A surface that mixes aromatic and aliphatic side chains with charged ones poses an awkward chemical problem: a binder has to displace water from the greasy parts without leaving buried polar groups unpaired. The site in this run, spread over strands and loops of a DUF192 domain-containing protein from Halobacteria, was such a surface, and the binder was a nanobody. Every structure and every verdict on binding here was computed, with nothing measured.

Target sequence: MKLQHKSKEGEKISLATDVEIANTFLKKAIGLMGKKDLPEGYALMFRFNKTKPRTIHMIGVRTALDVLWVEDGTVNAVKTLPPWTGIGREAADMVIELPPQTATAVMPGDQITVEE

Starting nanobody: DVQLVESGGGLVQPGGSLRLSCAASGRSFSDYNFGWFRQAPGKEREFVVAILSSGNSADAVSLEGRFTISRDNAKNTVYLQINSLRPEDTAVYYCASTFDSGFGLLLEPEIFEYWGQGTLVTVSS

Modelled complex:
Amino acid sequence: MKLQHKSKEGEKISLATDVEIANTFLKKAIGLMGKKDLPEGYALMFRFNKTKPRTIHMIGVRTALDVLWVEDGTVNAVKTLPPWTGIGREAADMVIELPPQTATAVMPGDQITVEE
Amino acid sequence: DVQLVESGGGLVQPGGSLRLSCAASGRSFSDYNFGWFRQAPGKEREFVVAILSSGNSADAVSLEGRFTISRDNAKNTVYLQINSLRPEDTAVYYCASTFDSGFGLLLEPEIFEYWGQGTLVTVSS
């Protein structure tokens, strides 16, 4: 499963080659990588059935993360959250956690797609 | 499997305090994050406070620090201390748990795997 970003100019960039969907209990159990940094090319995706404010808290996380808040495939916000103290809250039906500096080209209004 | 049983709910006066308990059954208690959620009549279940397997905790900013979570790994029990109770704190309070992934904690009910039955807290004016 791959995560793709498309800019407003139409340029496609691969953000991750190994996407884990975190809102299934089986996927959470397989993704016991939380004691270490996210591997290169990895993404953790949270999907929801409706848009509402979604809060991410970085307590207990030892590295920064890039975070995307996505609504209907469109990026509402992108933030780099610092370790331990980072907090972010934006409207989304999908939230994506990435290694730091992975989403630097992503802008609000850009499109996010997931490819098999 | 993990089973969670809340207790300690009841009727309290505004300005009072209450301590809720969440007894967990299961072996990997120390590897789990726990959270307290609440649901007032006619509202969606909302995040109150969470405690990580490390013992670090985070609360909802809107609750102004009145809610403190703690855990006792020897007793497999999580506590919620509620201070300066207000009528708007009236709700069913739920304990929930999920495995500690070490990633950013999403403060949403959908990420929590196990849930208790809830305990009612009523704050009367």

Numbering runs sequentially along each chain, not by an antibody scheme. A script chose the changes, always making them in the nanobody and always on the best design so far.

Consider the first design, L52F in CDR2. The starting nanobody had no reliable placement on the target, so L52 had no contacts to assign. The change improved predicted binding and was kept. F52 lay against target H57 and I59, and its broad ring probably gave the loop a better surface to settle on.

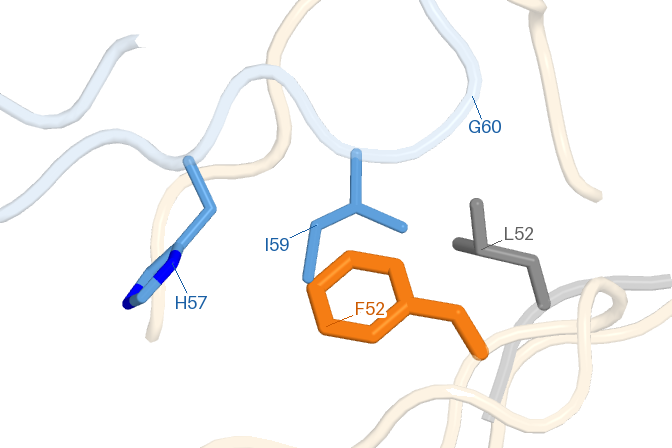
L52F, with the old side chain in gray, the new one in orange, and target H57, I59 and G60 in blue. Each close-up shows one of several predicted models, with close polar atoms joined by dashes; the text goes by what most predictions agree on, which may be fewer bonds.

The next design evaluated L106Y and E113N, both in CDR3. L106 had nestled among target F46, F48, R54, I56 and V95, while E113 only grazed target K27. This binder was predicted to bind far more weakly than the best design so far, and could no longer be placed with confidence. Tyrosine may have been too large and polar for that mostly greasy patch, though the two changes were not separated.

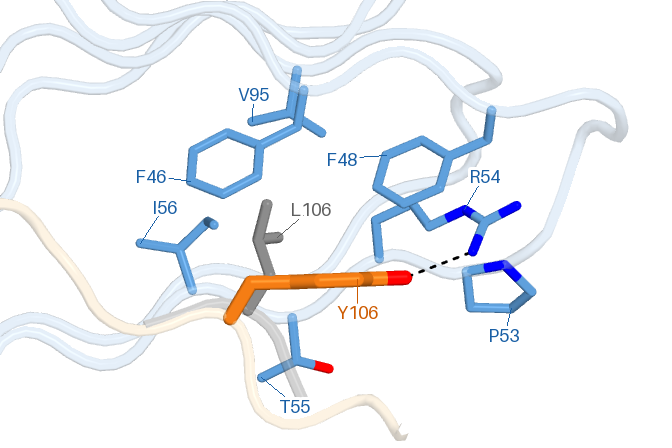
L106Y among target F46, F48, R54, I56 and V95.

F52T and N56D altered CDR2, where F52 touched target H57 and I59, and N56 also rested on I59. The modelled complex suggested that the pair loosened binding. T52 kept I59 but lost H57, while D56 met target I59 and W84, and binder F103 picked up target Y42 and E97. Losing the ring, or adding a charge beside nonpolar groups, may have outweighed those gains.

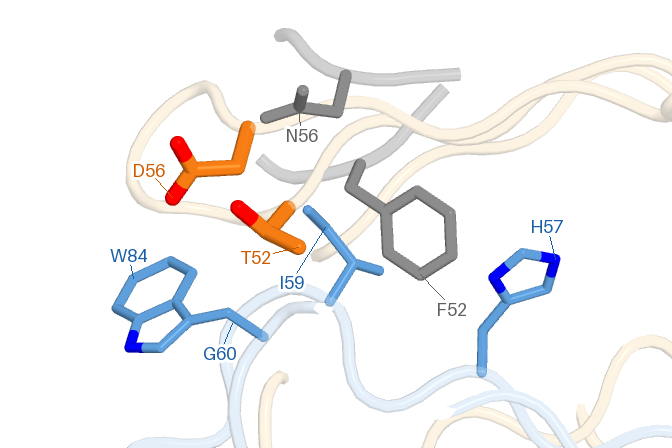
F52T and N56D near target H57, I59, G60 and W84.

F99L was then paired with L106Y. F99, in CDR3, had no consistent partner, and L106 still sat in the patch around target F46 and I56. With these changes, expected affinity fell sharply, and no dependable pose emerged. Two similar results sharing Y106 pointed toward the tyrosine, although it was never tried alone.

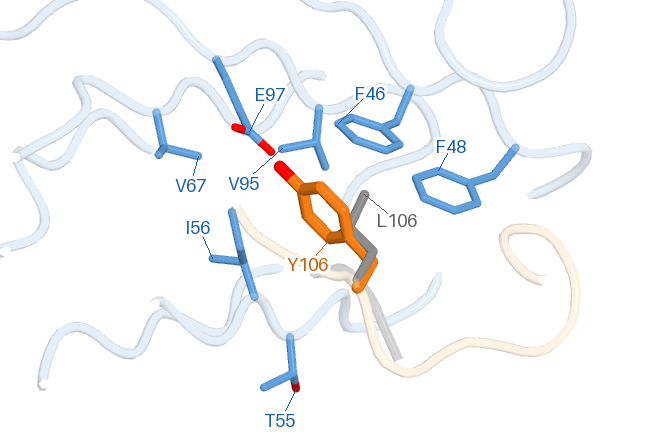
L106Y with target F46, F48, I56, V67 and V95.

Next came N56I in CDR2 and E110F in CDR3, replacing residues that leaned on target I59 and F48, respectively. Incorporating them greatly reduced predicted affinity and left the nanobody's placement uncertain. Both put a hydrophobic group beside a hydrophobic partner, so the earlier contacts offered no clear explanation.

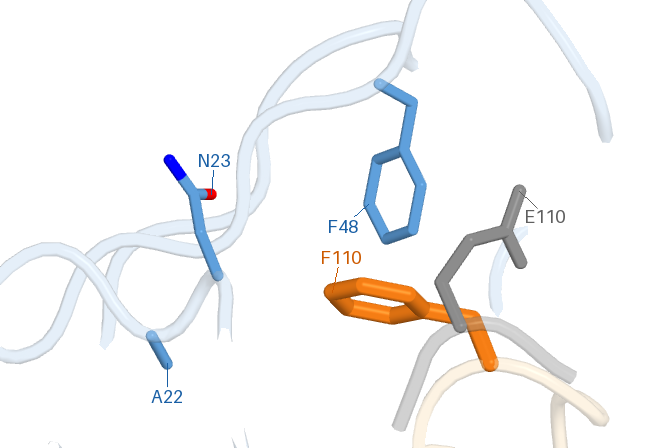
E110F beside target A22, N23 and F48.

F99S and F103K removed two rings from CDR3. F99 still lacked a regular contact, whereas F103 lay against target I30, L38 and L44. With both made, binding was predicted to be comparable, and they were not kept. S99 brushed target G31, and K103 retained L38 and L44 while hydrogen bonding to the backbone of target K36. Lysine's methylenes plausibly stood in for part of the ring while its amine found a polar partner.

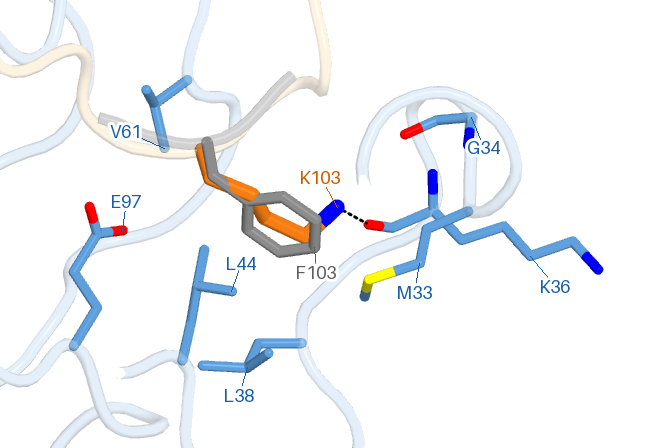
F103K with target M33, K36, L38 and L44.

Consider next S101L with G102K, in CDR3. S101 had skimmed target I30, and G102 had skimmed target G60 and V61. The pair improved modelled binding and was carried forward with F52. The new residues made the same glancing contacts, and binder F52 actually lost its packing on target H57, so the contacts did not account for the gain. A shift in the loop's preferred shape was one possibility.

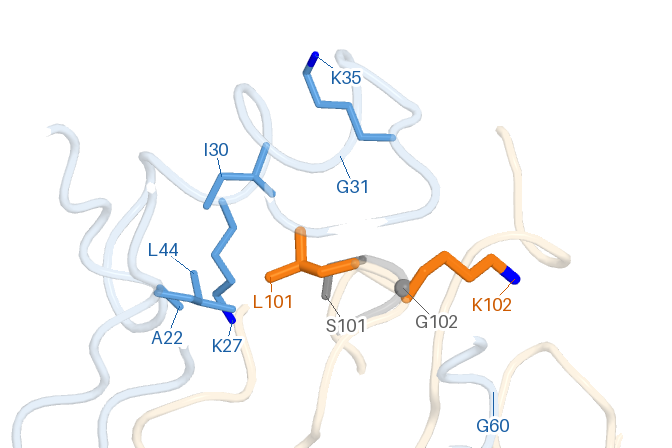
S101L and G102K with target I30, K35, L44 and G60.

The following design evaluated F103M and L106I. By now F103 rested on target D37, L38 and L65, and L106 on target F46, F48, I56 and V95. This binder was computed to bind far more strongly and became the best design so far. M103 lay among target L38, Y42, L44 and L65, and I106 kept the leucine's partners. Binder L101 gained target L44, while binder E108 stopped packing against target R54. Flexible methionine may have fitted its hollow better than a rigid ring, and branched isoleucine may have steadied the backbone, but neither could be credited alone.

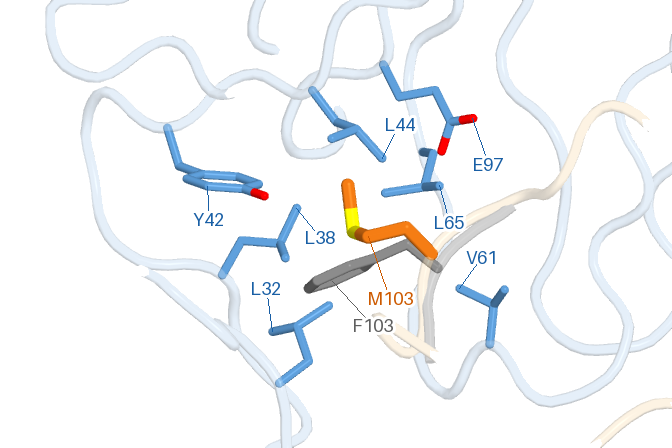
F103M among target L38, Y42, L44 and L65.

S57T added a methyl group to a CDR2 residue that only just reached target I59. The modelled complex suggested essentially unchanged binding, so serine stayed. T57 made the same marginal contact, probably too peripheral for the methyl to matter.

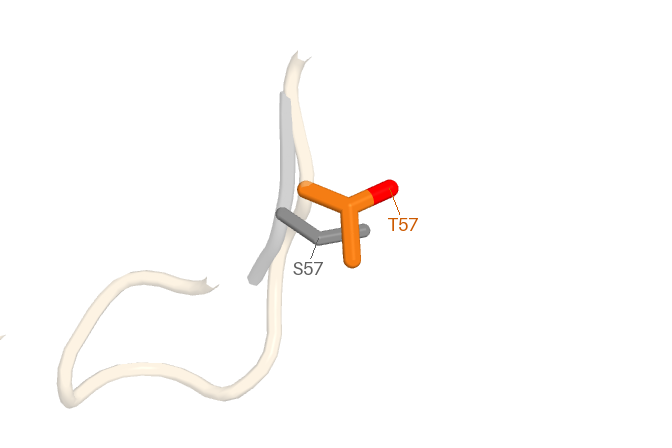
S57T, with no target residue close enough to be drawn.

F99P and E113D changed the two ends of CDR3. In the best design so far, F99 had come to lie on target I30 and M33, and E113 on target F25. With these replacements, expected affinity decreased. Neither new residue held a lasting contact, and binder K102 ended up near the like charge of target R62. Both shorter side chains probably fell short of their partners, and proline may also have constrained the loop.

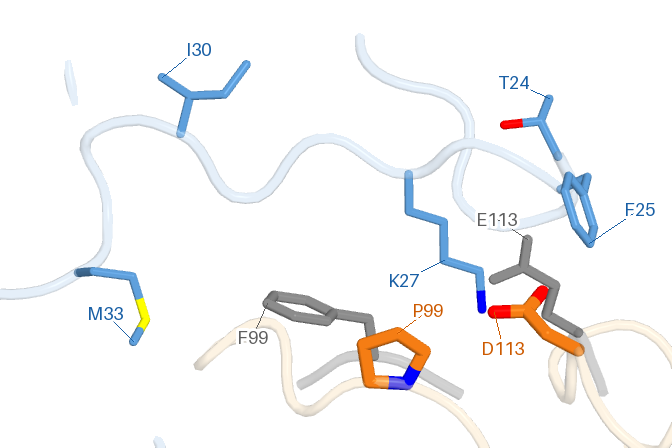
F99P and E113D with target F25, I30 and M33.

K102P and L105F came next. K102 had lightly touched target M33, G60 and V61, and L105 made a main-chain hydrogen bond with the backbone of target H57. Incorporating the pair cut predicted affinity severely. That bond survived, but P102 now met target K35, K36 and D37. Binder M103 exchanged target L38 and Y42 for F46, binder L101 exchanged target L44 for L32, and binder A58 settled on H57. The loop appeared to have rearranged, with the new contacts a poor substitute for the old.

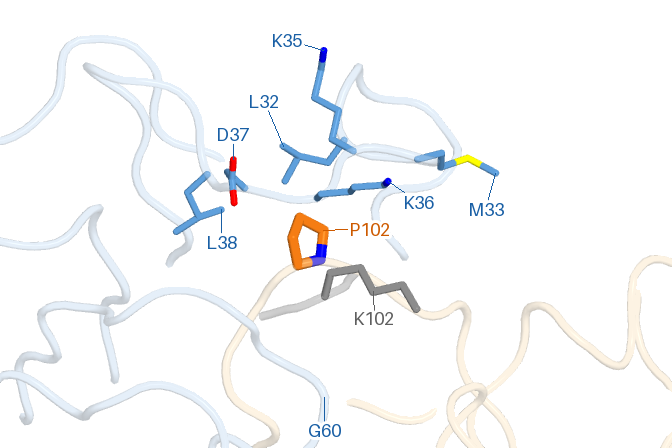
K102P beside target M33, K35, K36 and D37.

L107Y and E113F put aromatic rings where L107 rested on target H57 and E113 on target F25. With both made, binding was predicted to be much poorer, and no trustworthy pose remained. Extra bulk or the loss of a surface charge might have been responsible, but there were no contacts to decide between them.

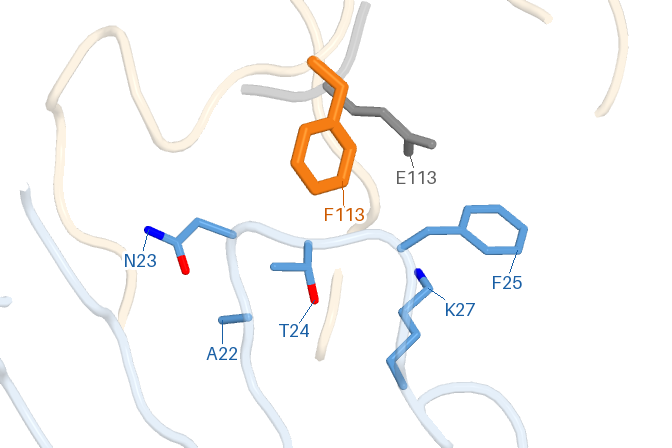
E113F near target N23, T24, F25 and K27.

Consider A58N in CDR2 together with M103I. A58 had scarcely reached target H57, while M103 occupied the hollow lined by target L38, Y42, L44 and L65. The pair greatly worsened modelled binding. N58 stayed marginal, and I103 touched only target L44 and E97. Binder L101 and E113 lost their packing, although binder L107 gained packing and a backbone hydrogen bond with target T55, and E108 regained its packing on target R54. Isoleucine, shorter and branched near the backbone, probably could not follow methionine into the hollow, though its effect was not isolated.

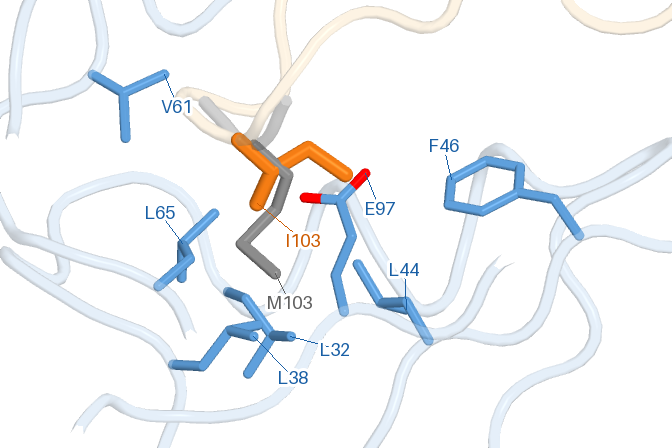
M103I with target L38, L44, L65 and E97.

Another design evaluated F99D and L105E. F99 had covered target I30 and M33, and L105 was paired with the backbone of target H57. This binder was predicted to bind far more weakly, with no convincing placement on the target. Carboxylates are costly to strip of water, and either one could have been unwelcome in these largely nonpolar surroundings.

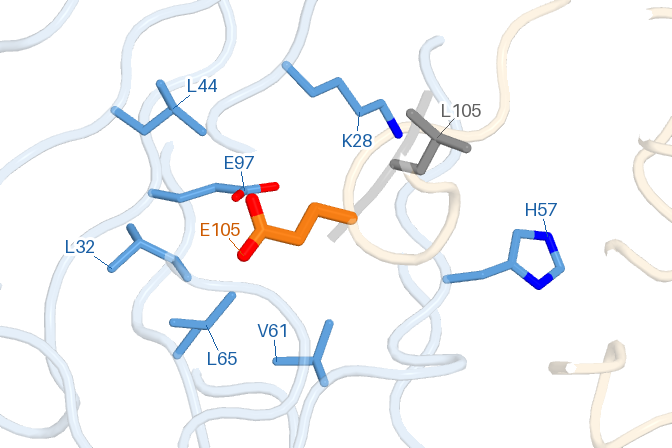
L105E with target L32, L44, H57, V61 and E97.

L107F, made alone, replaced the leucine lying against target H57. The modelled complex suggested looser binding. F107 still lay on H57, while binder L101 added target A29 and binder M103 added target E97. The contacts did not show why this cost anything, but the result agreed with the earlier tyrosine design in suggesting that a ring suited this position less well than leucine.

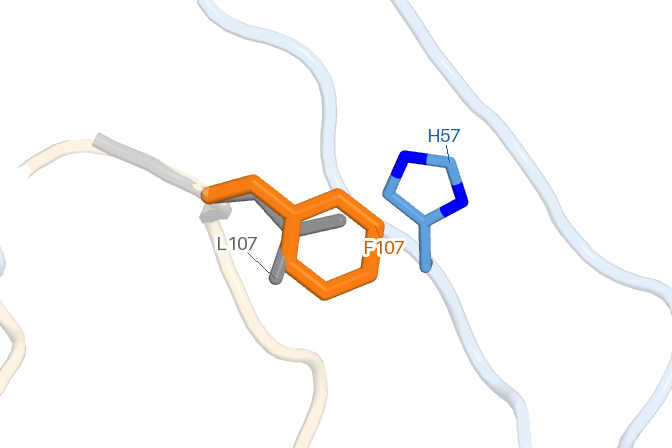
L107F beside target H57.

G104L added a side chain to the CDR3 glycine whose backbone hydrogen bonded to target E97. With this single change, expected affinity dropped steeply, and the complex lost its well-defined pose. There was probably no room for leucine, or the loop needed backbone angles that only glycine adopts easily.

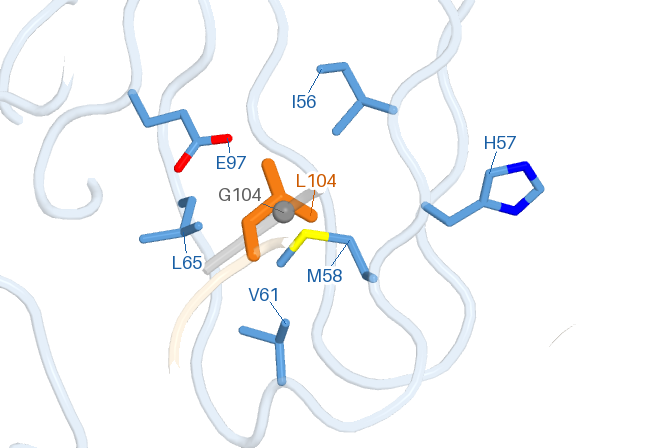
G104L with target I56, H57, M58, L65 and E97.

M103H and E110V replaced the methionine among target L38, Y42, L44 and L65 and the glutamate against target F48. Incorporating them reduced computed affinity by a wide margin. H103 kept only L38 and L44, V110 touched target N23 and F48, and binder L101 and E113 lost their packing. A rigid, polar imidazole likely filled the hollow poorly, though the valine may have contributed.

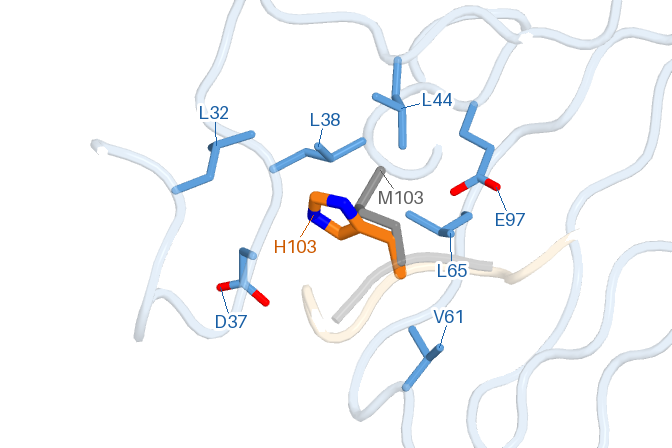
M103H with target L38, L44, L65 and E97.

F52L and L101R restored the original leucine where F52 lay on target I59, and put a charge where L101 lay on target L44. With both made, binding was predicted to be far poorer. Each position kept its partner, and R101 added a salt bridge with target E20. Binder F99 gained target A29 and binder M103 gained target E97, while binder E113 lost target F25. The salt bridge presumably could not repay the loss of the ring, the cost of partly burying arginine, or both.

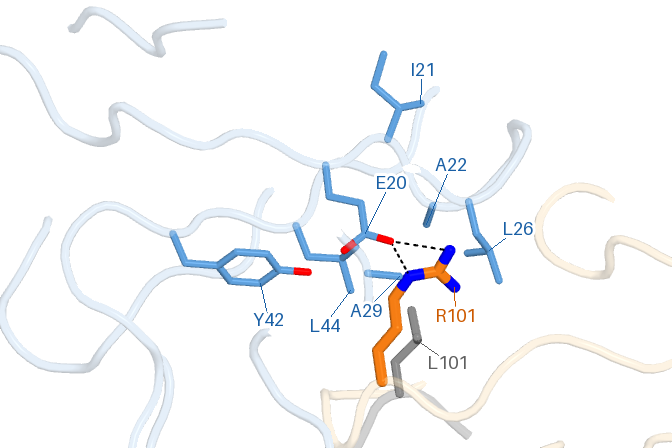
L101R near target E20, A29, Y42 and L44.

The best design overall was the one completed by F103M and L106I, which also carried L52F, S101L and G102K. It was predicted to bind far better than the start, with a confidently modelled interface.

Final nanobody: DVQLVESGGGLVQPGGSLRLSCAASGRSFSDYNFGWFRQAPGKEREFVVAIFSSGNSADAVSLEGRFTISRDNAKNTVYLQINSLRPEDTAVYYCASTFDLKMGLILEPEIFEYWGQGTLVTVSS

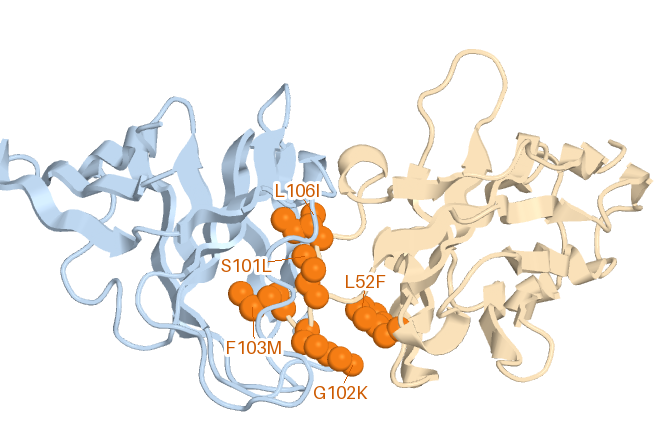
The whole final complex, with the target in pale blue, the binder in pale orange, and side chains that differ from the start as orange spheres.

What the predictions favored against this target was a largely hydrophobic CDR3 secured by backbone hydrogen bonds. At its centre, they preferred a long, flexible, nonpolar side chain at 103 for target L38, Y42, L44 and L65, and a compact aliphatic one at 106 for target F46, F48, I56 and V95. Between these, the backbones of G104 and L105 bonded to target E97 and H57. Around that core, they favored leucine at 107 against target H57 and phenylalanine at 52 against target I59. Binder F99, L101 and I111 extended the nonpolar cover, and binder E110 and E113 rested on target F48 and F25. Salt bridges joined binder E108 to target K52 and R54, and framework E44 to target K50, although neither glutamate was varied.

The clearest things to avoid, from single changes, were bulk at 104 and a ring at 107. Paired changes argued less directly against tyrosine at 106, isoleucine or histidine at 103, proline at 99 or 102, carboxylates at 99 or 105, and giving up the ring at 52. Added hydrophobicity or an extra salt bridge was no guarantee of a gain: the predictions favored side chains whose shape fitted the target while leaving the rest of the loop in place.